Minibinder design against Schizosaccharomyces pombe Tum1

The target is the probable 3-mercaptopyruvate sulfurtransferase (tum1) of Schizosaccharomyces pombe.

Target sequence: MFSVGKKISFILPIKGVLQKLKDNAQKTVLLDATWYLPTDTKNGKKEYLESRLPGAQYFDIDEAKDHKNPLPHMLPPADEFASYVGKLGIDRNTNVIIYDRKGFFSSPRVFWTFKVFGHEHVFLFPNAFNAWKTEGLELETGEPRTPKPVVYEGAKLNKDLVASFDDIVKVIESPDAAGVHIVDARAHERFLGNVPESRPGLASGHIPTSINIPFTETTAAGITAPKPEEDLEKVFSSHGLTDKSVPIITSCGSGVTASVLFAALKECGFKDVRVYDESWSGYGKRANEDSSLLATGP

Starting binder: DLTEVEKYIIYAYWLFELAREYLEEGKYDRALQLVNLALKYAHRAHELSKKYGHTDLAEEAKRMIEEIEKLRQEIEDAMQS

Modelled complex:
């Protein structure tokens, strides 16, 4: 019997997306979460305004943030999250399907954000534009729709999905007793400390005790989609991640690619995964001032 | 598991609902574009369902075409006022 016992998958192929639209089109919102590194010449909002999946709303990672925190992309307060998504026509019961134009890059960050605030009906649609065109379905152009705002009730930060700097310190102070894996999604040379960070004032290196799984090891065809589950399990096991019950904290530069690892780990059934939201943007400043927080090399 | 016909029916319905939303927002040119696109996919579904012998889906697509045409008329009427 091969039909049952499957984990609930939140990563949808186009057939799954169409099934969600069939089941409850009026309570489904497609979100374009396209975001590019500041050094990129492309702009996600400009691209959204030119074309999108029909009816899609734009989720701006740089607007839906803690505006009082100088660190990039920090989670907003719960009430500001609620206000933001409510203006996009999203309430607690809305099925939210998130894509980005790169495929599987920034959409996991938005997925994680919804999960953090307790929104359970949230899904990822990787490789969305290619899949859409391959099925003979047209994109929408011209002026996007303006949804009627709704009230989003019950947004509350789930701290089981978020790690703080203090959580990191507890792990590095007692690594054997903690039993927590810190996993760094950054490129290997950044982890080693062999190249400077692009943001000023950050140490070069990594969190002591952490292991490096560059997020691109979990993706296929560049960054267009996650690898199939069986291949993801091989990636994680090759790095010593085999026990699905061991707590994991993912980190990166600013929390975007750490969320790619979050999604990949959850797809493989890892039960306790948190994202360190500050990531290197916060930690690297502290490590620049306190060498006991810094490791370099393998 | 969705057939090719079922995908076009689902997509036509999705476009039809979006066209209705644009009509309510007063964005008539966009509403007209989407309702015409919905009609395109509903006709494609109808043609394929007949080709493949899916009688129930062919009837569904035909009813859908009628509803989409009614909405298109509503949009065209609103554009004249």
């Amino acid at each position: 019997m091969f039909s049952v016992g499957k984990k609930i998958s939140f990563i949808l192929p186009i057939k799954g997306v169409l099934q969600k639209l069939k089941d409850n089109a009026q309570k489904t919102v497609l979100l374009d979460a396209t975001w590019y590194l500041p050094t990129d010449t492309k702009n996600g909002k400009k691209e959204y305004l030119e074309s999108r999946l029909p009816g899609a709303q734009y989720f701006d990672i740089d607007e839906a943030k803690d505006h009082k925190n100088p660190l990039p992309h920090m989670l907003p307060p719960a009430d500001e999250f609620a206000s933001y998504v409510g203006k996009l026509g999203i309430d607690r019961n809305t099925n939210v399907i998130i894509y980005d134009r790169k495929g599987f890059f920034s959409s996991p960050r938005v997925f994680w954000t919804f999960k953090v605030f307790g929104h359970e009906h949230v899904f990822l649609f990787p490789n969305a534009f290619n899949a859409w065109k391959t099925e003979g379905l047209e994109l929408e152009t011209g002026e996007p729709r303006t949804p009627k705002p709704v009230v989003y009730e019950g947004a509350k930060l789930n701290k089981d999905l978020v790690a703080s700097f203090d959580d990191i310190v507890k792990v590095i102070e007692s690594p054997d007793a903690a039993g927590v894996h810190i996993v760094d999604a950054r490129a290997h040379e950044r982890f080693l400390g062999n190249v400077p960070e692009s943001r000023p004032g950050l140490a070069s290196g990594h969190i002591p005790t952490s292991i490096n799984i560059p997020f691109t090891e979990t993706t296929a065809a560049g960054i267009t989609a996650p690898k199939p589950e069986e291949d993801l399990e091989k990636v994680f096991s090759s790095h010593g991640l085999t026990d699905k019950s061991v707590p994991i904290i993912t980190s990166c530069g600013s929390g975007v690619t750490a969320s790619v690892l979050f999604a990949a780990l959850k797809e493989c059934g890892f039960k306790d995964v948190r994202v360190y939201d500050e990531s290197w943007s916060g930690y690297g400043k502290r490590a620049n001032e306190d060498s006991s927080l810094l490791a370099t090399g393998p | 598991d969705l057939t090719e016909v079922e995908k076009y029916i689902i997509y036509a319905y999705w476009l039809f609902e979006l066209a209705r939303e644009y009509l309510e927002e007063g964005k008539y040119d966009r509403a007209l574009q989407l309702v015409n696109l919905a009609l395109k996919y509903a006709h494609r579904a109808h043609e394929l369902s007949k080709k493949y012998g899916h009688t129930d889906l062919a009837e569904e697509a035909k009813r859908m075409i009628e509803e989409i045409e009614k909405l298109r008329q509503e949009i065209e009427d609103a554009m004249q006022s």

Every structure and binding outcome described here is a computational prediction, not a measurement.

Round 1. Changing the starting binder's isoleucine 10 to methionine and tyrosine 11 to methionine is predicted to weaken binding greatly. In the starting design, these first-helix residues cover a largely hydrophobic patch: Ile10 lies against target Leu18 and Lys22, while Tyr11 meets target Pro54, Trp132 and Leu137 and hydrogen-bonds to the Glu138 backbone. The variant cannot be placed reliably on the target, and neither change can be blamed alone. The starting design remains the template, the best design so far.

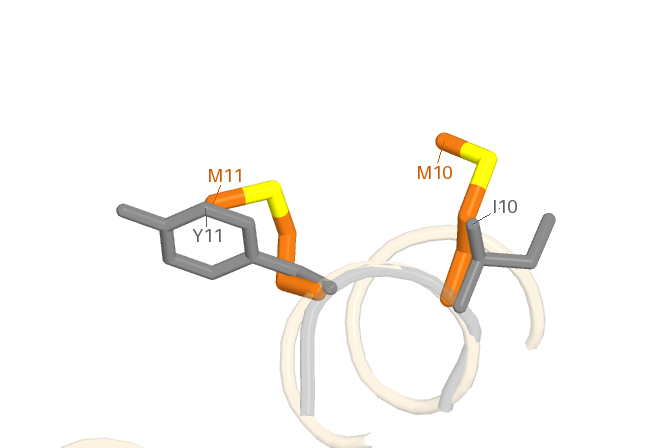
Isoleucine 10 and tyrosine 11 to methionine, with the old binder overlaid on the new pose, old side chains gray and new ones orange; target residues, otherwise blue, are too distant to draw. In every panel, a dashed line is a polar contact in that particular model; some don't hold up in repeat predictions, and the text doesn't count them.

Round 2. With glutamate 6 to tryptophan and tyrosine 11 to methionine, computed binding goes down. Trp6 reaches target Lys22, where Glu6 had no stable partner. Met11 keeps target Trp132 and Leu137 and adds Leu18, but gives up Pro54 and the Glu138 hydrogen bond. Binder Lys7 gains contact with target Leu137 as Tyr8 loses it. Binder Asp1 also loses its salt bridge to target Lys15, and Tyr41 its hydrogen bond to target Gly136. Neither change is kept.

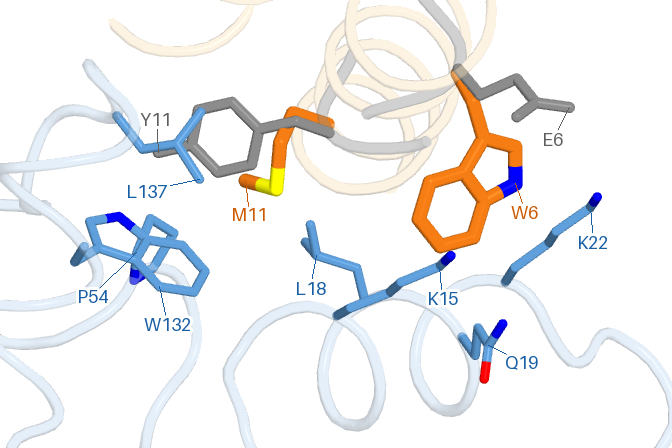
Glutamate 6 to tryptophan and tyrosine 11 to methionine, near target Leu18, Lys22, Pro54, Trp132 and Leu137.

Round 3. Tyrosine 11 to methionine, paired with leucine 37 to isoleucine, is predicted to strengthen binding greatly, and this becomes the template. Ile37, in the second helix, rests against target Glu138 as leucine did. Met11 again meets target Leu18, Trp132 and Leu137, with the same surrounding shifts as in round 2. A flexible, nonpolar side chain may suit this patch better than tyrosine. If so, Met10 and Trp6 were the earlier liabilities, although no change is isolated.

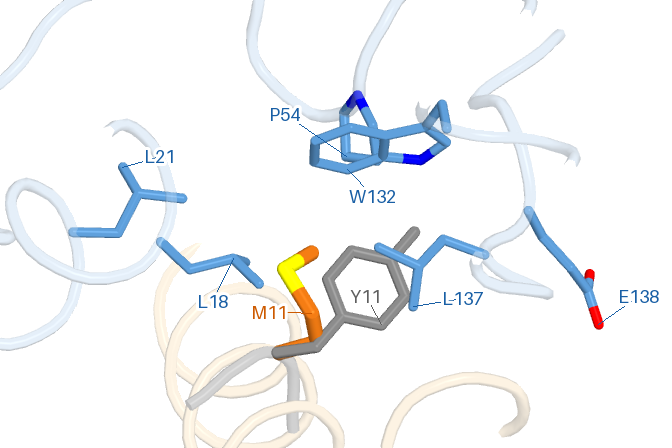
Tyrosine 11 to methionine, among target Leu18, Leu21, Pro54, Trp132, Leu137 and Glu138.

Round 4. Isoleucine 37 to leucine with tyrosine 41 to phenylalanine leaves computed binding about the same. In the template, second-helix Tyr41 touches target Leu137 and hydrogen-bonds to the Glu138 backbone. Phenylalanine lacks the hydroxyl, and the binder adopts a different pose in which neither changed residue holds a contact. The tie therefore says little about the hydroxyl's value in the original pose. The template stays.

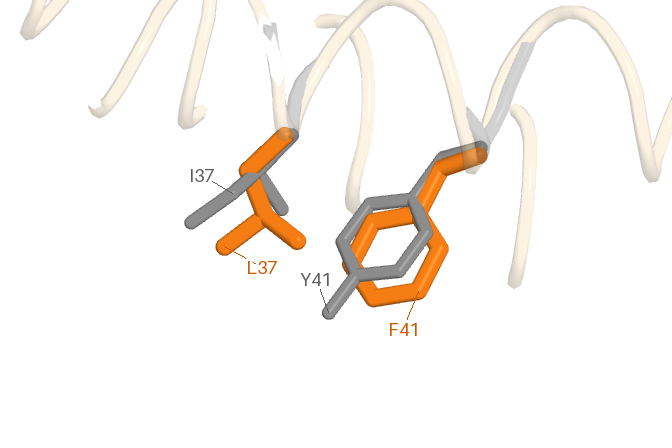
Isoleucine 37 to leucine and tyrosine 41 to phenylalanine, with the old binder overlaid on the new pose and no target residue near enough to draw.

Round 5. For threonine 3 to leucine and isoleucine 37 to leucine, the predicted effect is neutral, and neither is adopted. Leu3, in the opening loop, adds a contact with target Lys15, while position 37 stays against target Glu138. Unless the effects cancel, leucine and isoleucine serve equally at 37, which points to Met11 as the likelier source of the gain in round 3.

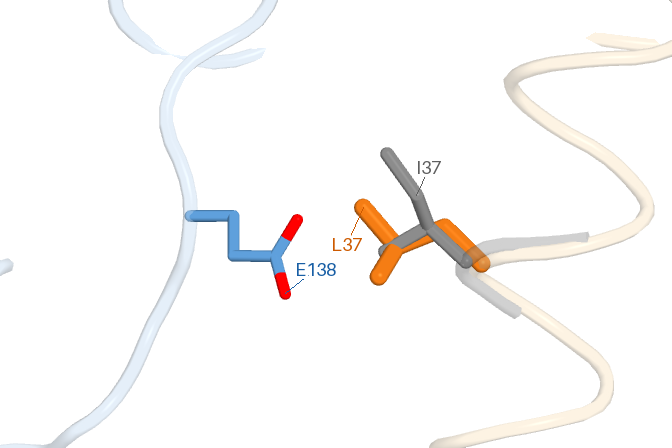
Isoleucine 37 to leucine, beside target Glu138.

Round 6. The variant with lysine 7 to arginine and isoleucine 37 to leucine is expected to be a much weaker binder and is dropped. First-helix Lys7 lies along target Leu18, Glu135 and Leu137, forming both a salt bridge and a backbone hydrogen bond with Glu135. Arginine retains the salt bridge but loses that hydrogen bond and Leu137. Since Leu37 keeps its contact and seemed harmless before, arginine's broader head probably fits poorly despite its matching charge.

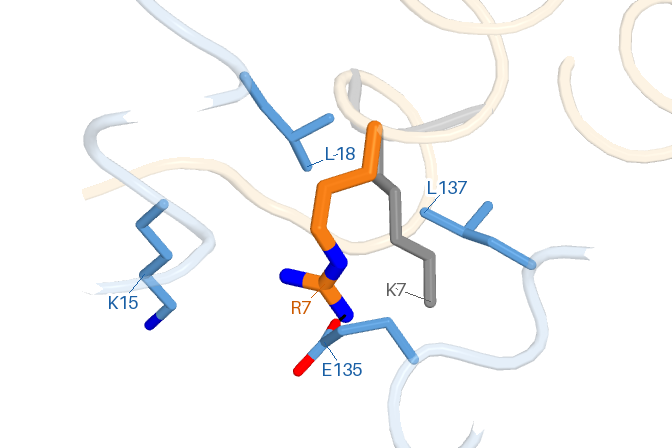
Lysine 7 to arginine, with target Lys15, Leu18, Glu135 and Leu137.

Round 7. After isoleucine 37 to leucine and tyrosine 41 to tryptophan, computed binding goes down sharply. The template's contacts with target Leu137 and Glu138 give way to a complex with no dependable arrangement. Tryptophan is the likelier cause, perhaps because its larger ring cannot fit where tyrosine approaches the target backbone. The template is unchanged.

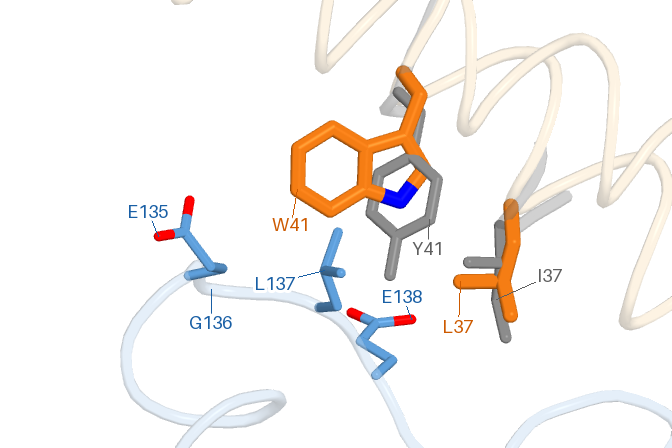
Isoleucine 37 to leucine and tyrosine 41 to tryptophan, by target Glu135, Gly136, Leu137 and Glu138.

Round 8. Together, leucine 15 to isoleucine, isoleucine 37 to leucine and arginine 72 to leucine are predicted to strengthen binding, and all enter the template. Position 15, in the first helix, still meets target Pro54, and 37 still meets target Glu138. Position 72, in the third helix, has no lasting target contact either way. Binder Glu21 now lies against target Arg145, but the contacts do not reveal which change is responsible.

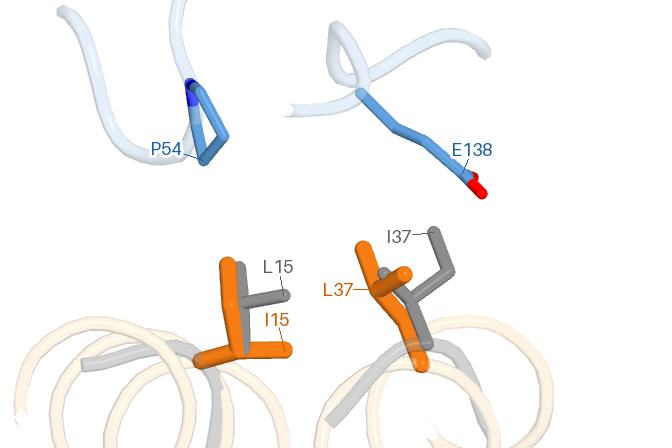
Leucine 15 to isoleucine and isoleucine 37 to leucine, with target Pro54 and Glu138.

Round 9. For isoleucine 15 to leucine, glutamate 17 to aspartate and leucine 72 to arginine, the predicted effect is probably negative, so the template stands. Leu15 keeps target Pro54, and positions 17 and 72 have no stable partner before or after. The contacts offer no explanation, though a decline would fit the partial reversal of round 8.

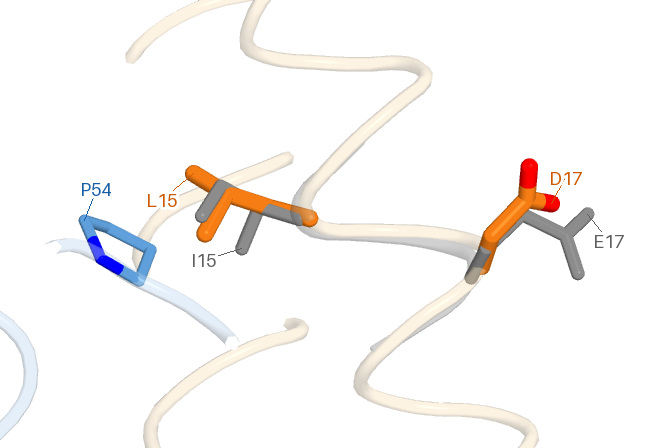
Isoleucine 15 to leucine and glutamate 17 to aspartate, with target Pro54.

Round 10. Glutamate 6 to tyrosine, isoleucine 15 to leucine and leucine 72 to arginine are predicted to weaken binding greatly and are discarded. Tyr6 and Arg72 find no steady partner, and Leu15 stays on target Pro54. Binder Glu21 no longer lies against target Arg145, and binder Tyr22 loses its hydrogen bond to the target's Glu143 backbone. Separating the like charges of binder Glu4 and target Glu135 apparently does not compensate. As in round 2, an aromatic residue at 6 is suspect but not isolated.

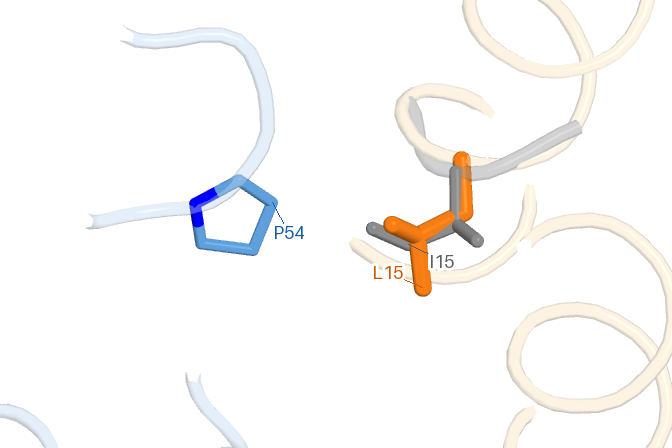
Isoleucine 15 to leucine, next to target Pro54.

Round 11. A design carrying isoleucine 15 to leucine, leucine 37 to arginine and leucine 72 to arginine is expected to be a weaker binder. Arg37 stays against target Glu138, adding a salt bridge to it and a hydrogen bond to the Leu139 backbone. Contacts at 15 and 72 are unaltered. The new polar bonds may gain too little over water to offset those reversals. The template is retained.

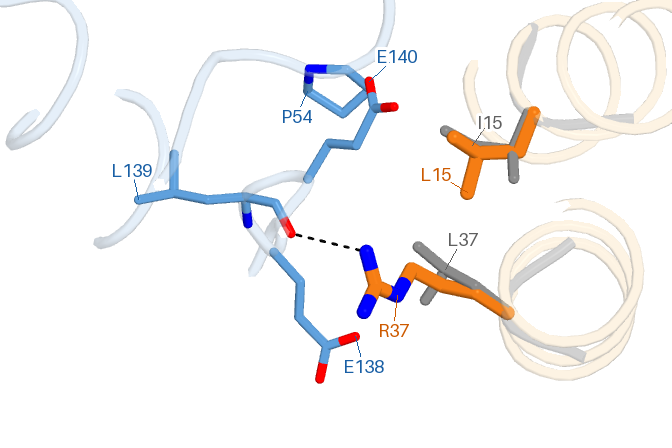
Leucine 37 to arginine and isoleucine 15 to leucine, with target Pro54, Glu138, Leu139 and Glu140.

Round 12. With glutamate 17 to leucine, glutamine 33 to glutamate, leucine 34 to methionine, valine 35 to isoleucine and methionine 64 to leucine, computed binding goes up slightly. All join the template. First-helix Leu17 gains a nonpolar contact with target Ala25. In the second helix, Met34 settles against target Glu140, which leucine only grazed, and Glu33 brushes target Thr141. Ile35 and Leu64 make no regular target contact. Binder Glu6 gains a salt bridge to target Lys22, and Lys27 a hydrogen bond to target Thr146. Binder Trp14 trades target Thr28 for Ala25, while binder Leu18 and Glu25 lose contact with target Arg145. Closer packing at 17 and 34 may help, but no single change can take the credit.

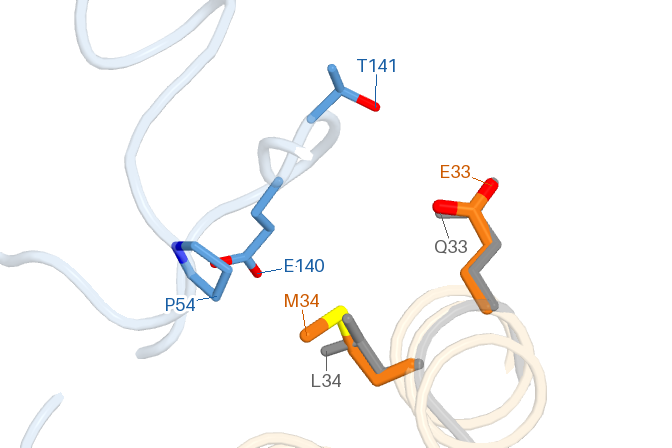
Leucine 34 to methionine and glutamine 33 to glutamate, with target Pro54, Glu140 and Thr141.

Round 13. Tyrosine 41 to methionine, made alone, has a strongly negative predicted effect and is not kept. Methionine only skims target Leu137 and loses the Glu138 backbone hydrogen bond. The binder's opening loop gains contacts with target Lys15 and Gln19, but binder Glu6 loses its salt bridge, Lys7 its backbone hydrogen bond, and Trp14 its contact with target Ala25. Tyrosine's ring and hydroxyl seem to hold this pose together, which also fits the shift with phenylalanine and the disruption with tryptophan.

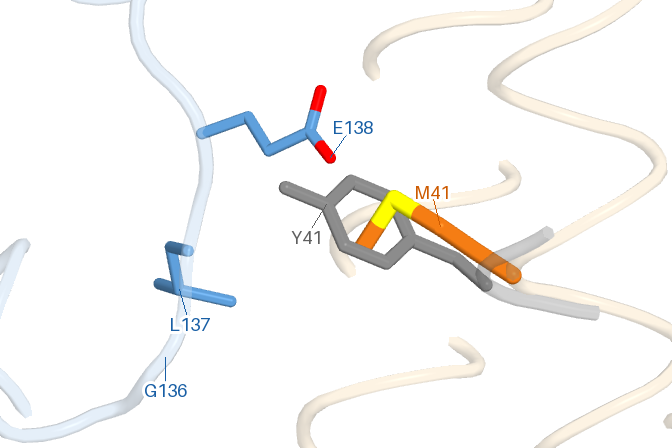
Tyrosine 41 to methionine, beside target Gly136, Leu137 and Glu138.

Round 14. Changing tyrosine 13 to leucine makes little difference to computed binding, and the template stays. This first-helix position loses its contact with target Ala25, while binder Leu2 gains target Lys15 and Lys7 gains target Leu137. The tyrosine contact appears either dispensable or offset by these additions.

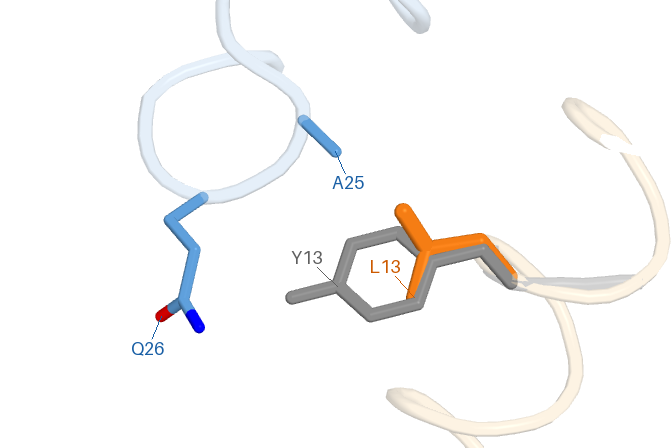
Tyrosine 13 to leucine, near target Ala25 and Gln26.

The best design overall is the template from round 12, which has a confidently modelled interface and is expected to be a much stronger binder than the start. It carries forward Met11, Ile15, Leu17, Glu33, Met34, Ile35, Leu64 and Leu72, with position 37 back at leucine.

Final binder: DLTEVEKYIIMAYWIFLLAREYLEEGKYDRALEMINLALKYAHRAHELSKKYGHTDLAEEAKRLIEEIEKLLQEIEDAMQS

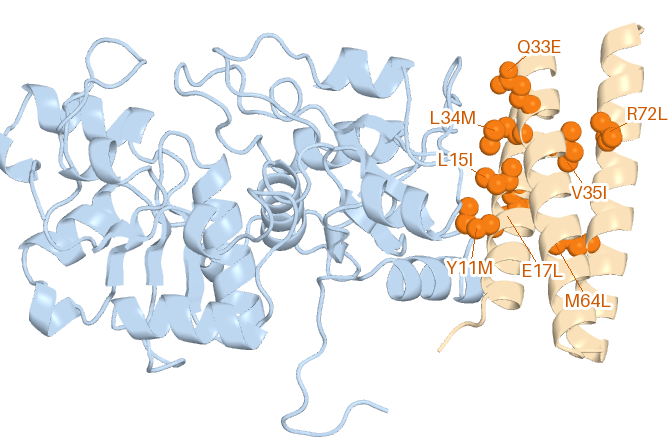
The whole final complex, with the target pale blue, the binder pale orange and side chains that differ from the start as orange spheres.

The predictions favor a hydrophobic first-helix face, with binder Ile10, Met11, Trp14, Ile15 and Leu18 covering target Leu18, Leu21, Pro54, Trp132 and Leu137. Beside it, they favor lysine at 7 and tyrosine at 41, each combining nonpolar contact with a hydrogen bond to the target backbone. Binder Glu21, Tyr22, Glu25, Lys27, Arg30 and Lys40 supply polar partners for the target loop from Glu138 to Thr146, though none is varied here. Position 37 accepts leucine or isoleucine, and 3 and 13 appear tolerant. Support for Ile15, Leu72, Leu17 and Met34 comes only from grouped changes.

The predictions argue against methionine at 41 and, less directly, against tryptophan at 41, arginine at 7, methionine at 10 and aromatic residues at 6. An extra contact or salt bridge does not by itself ensure stronger predicted binding.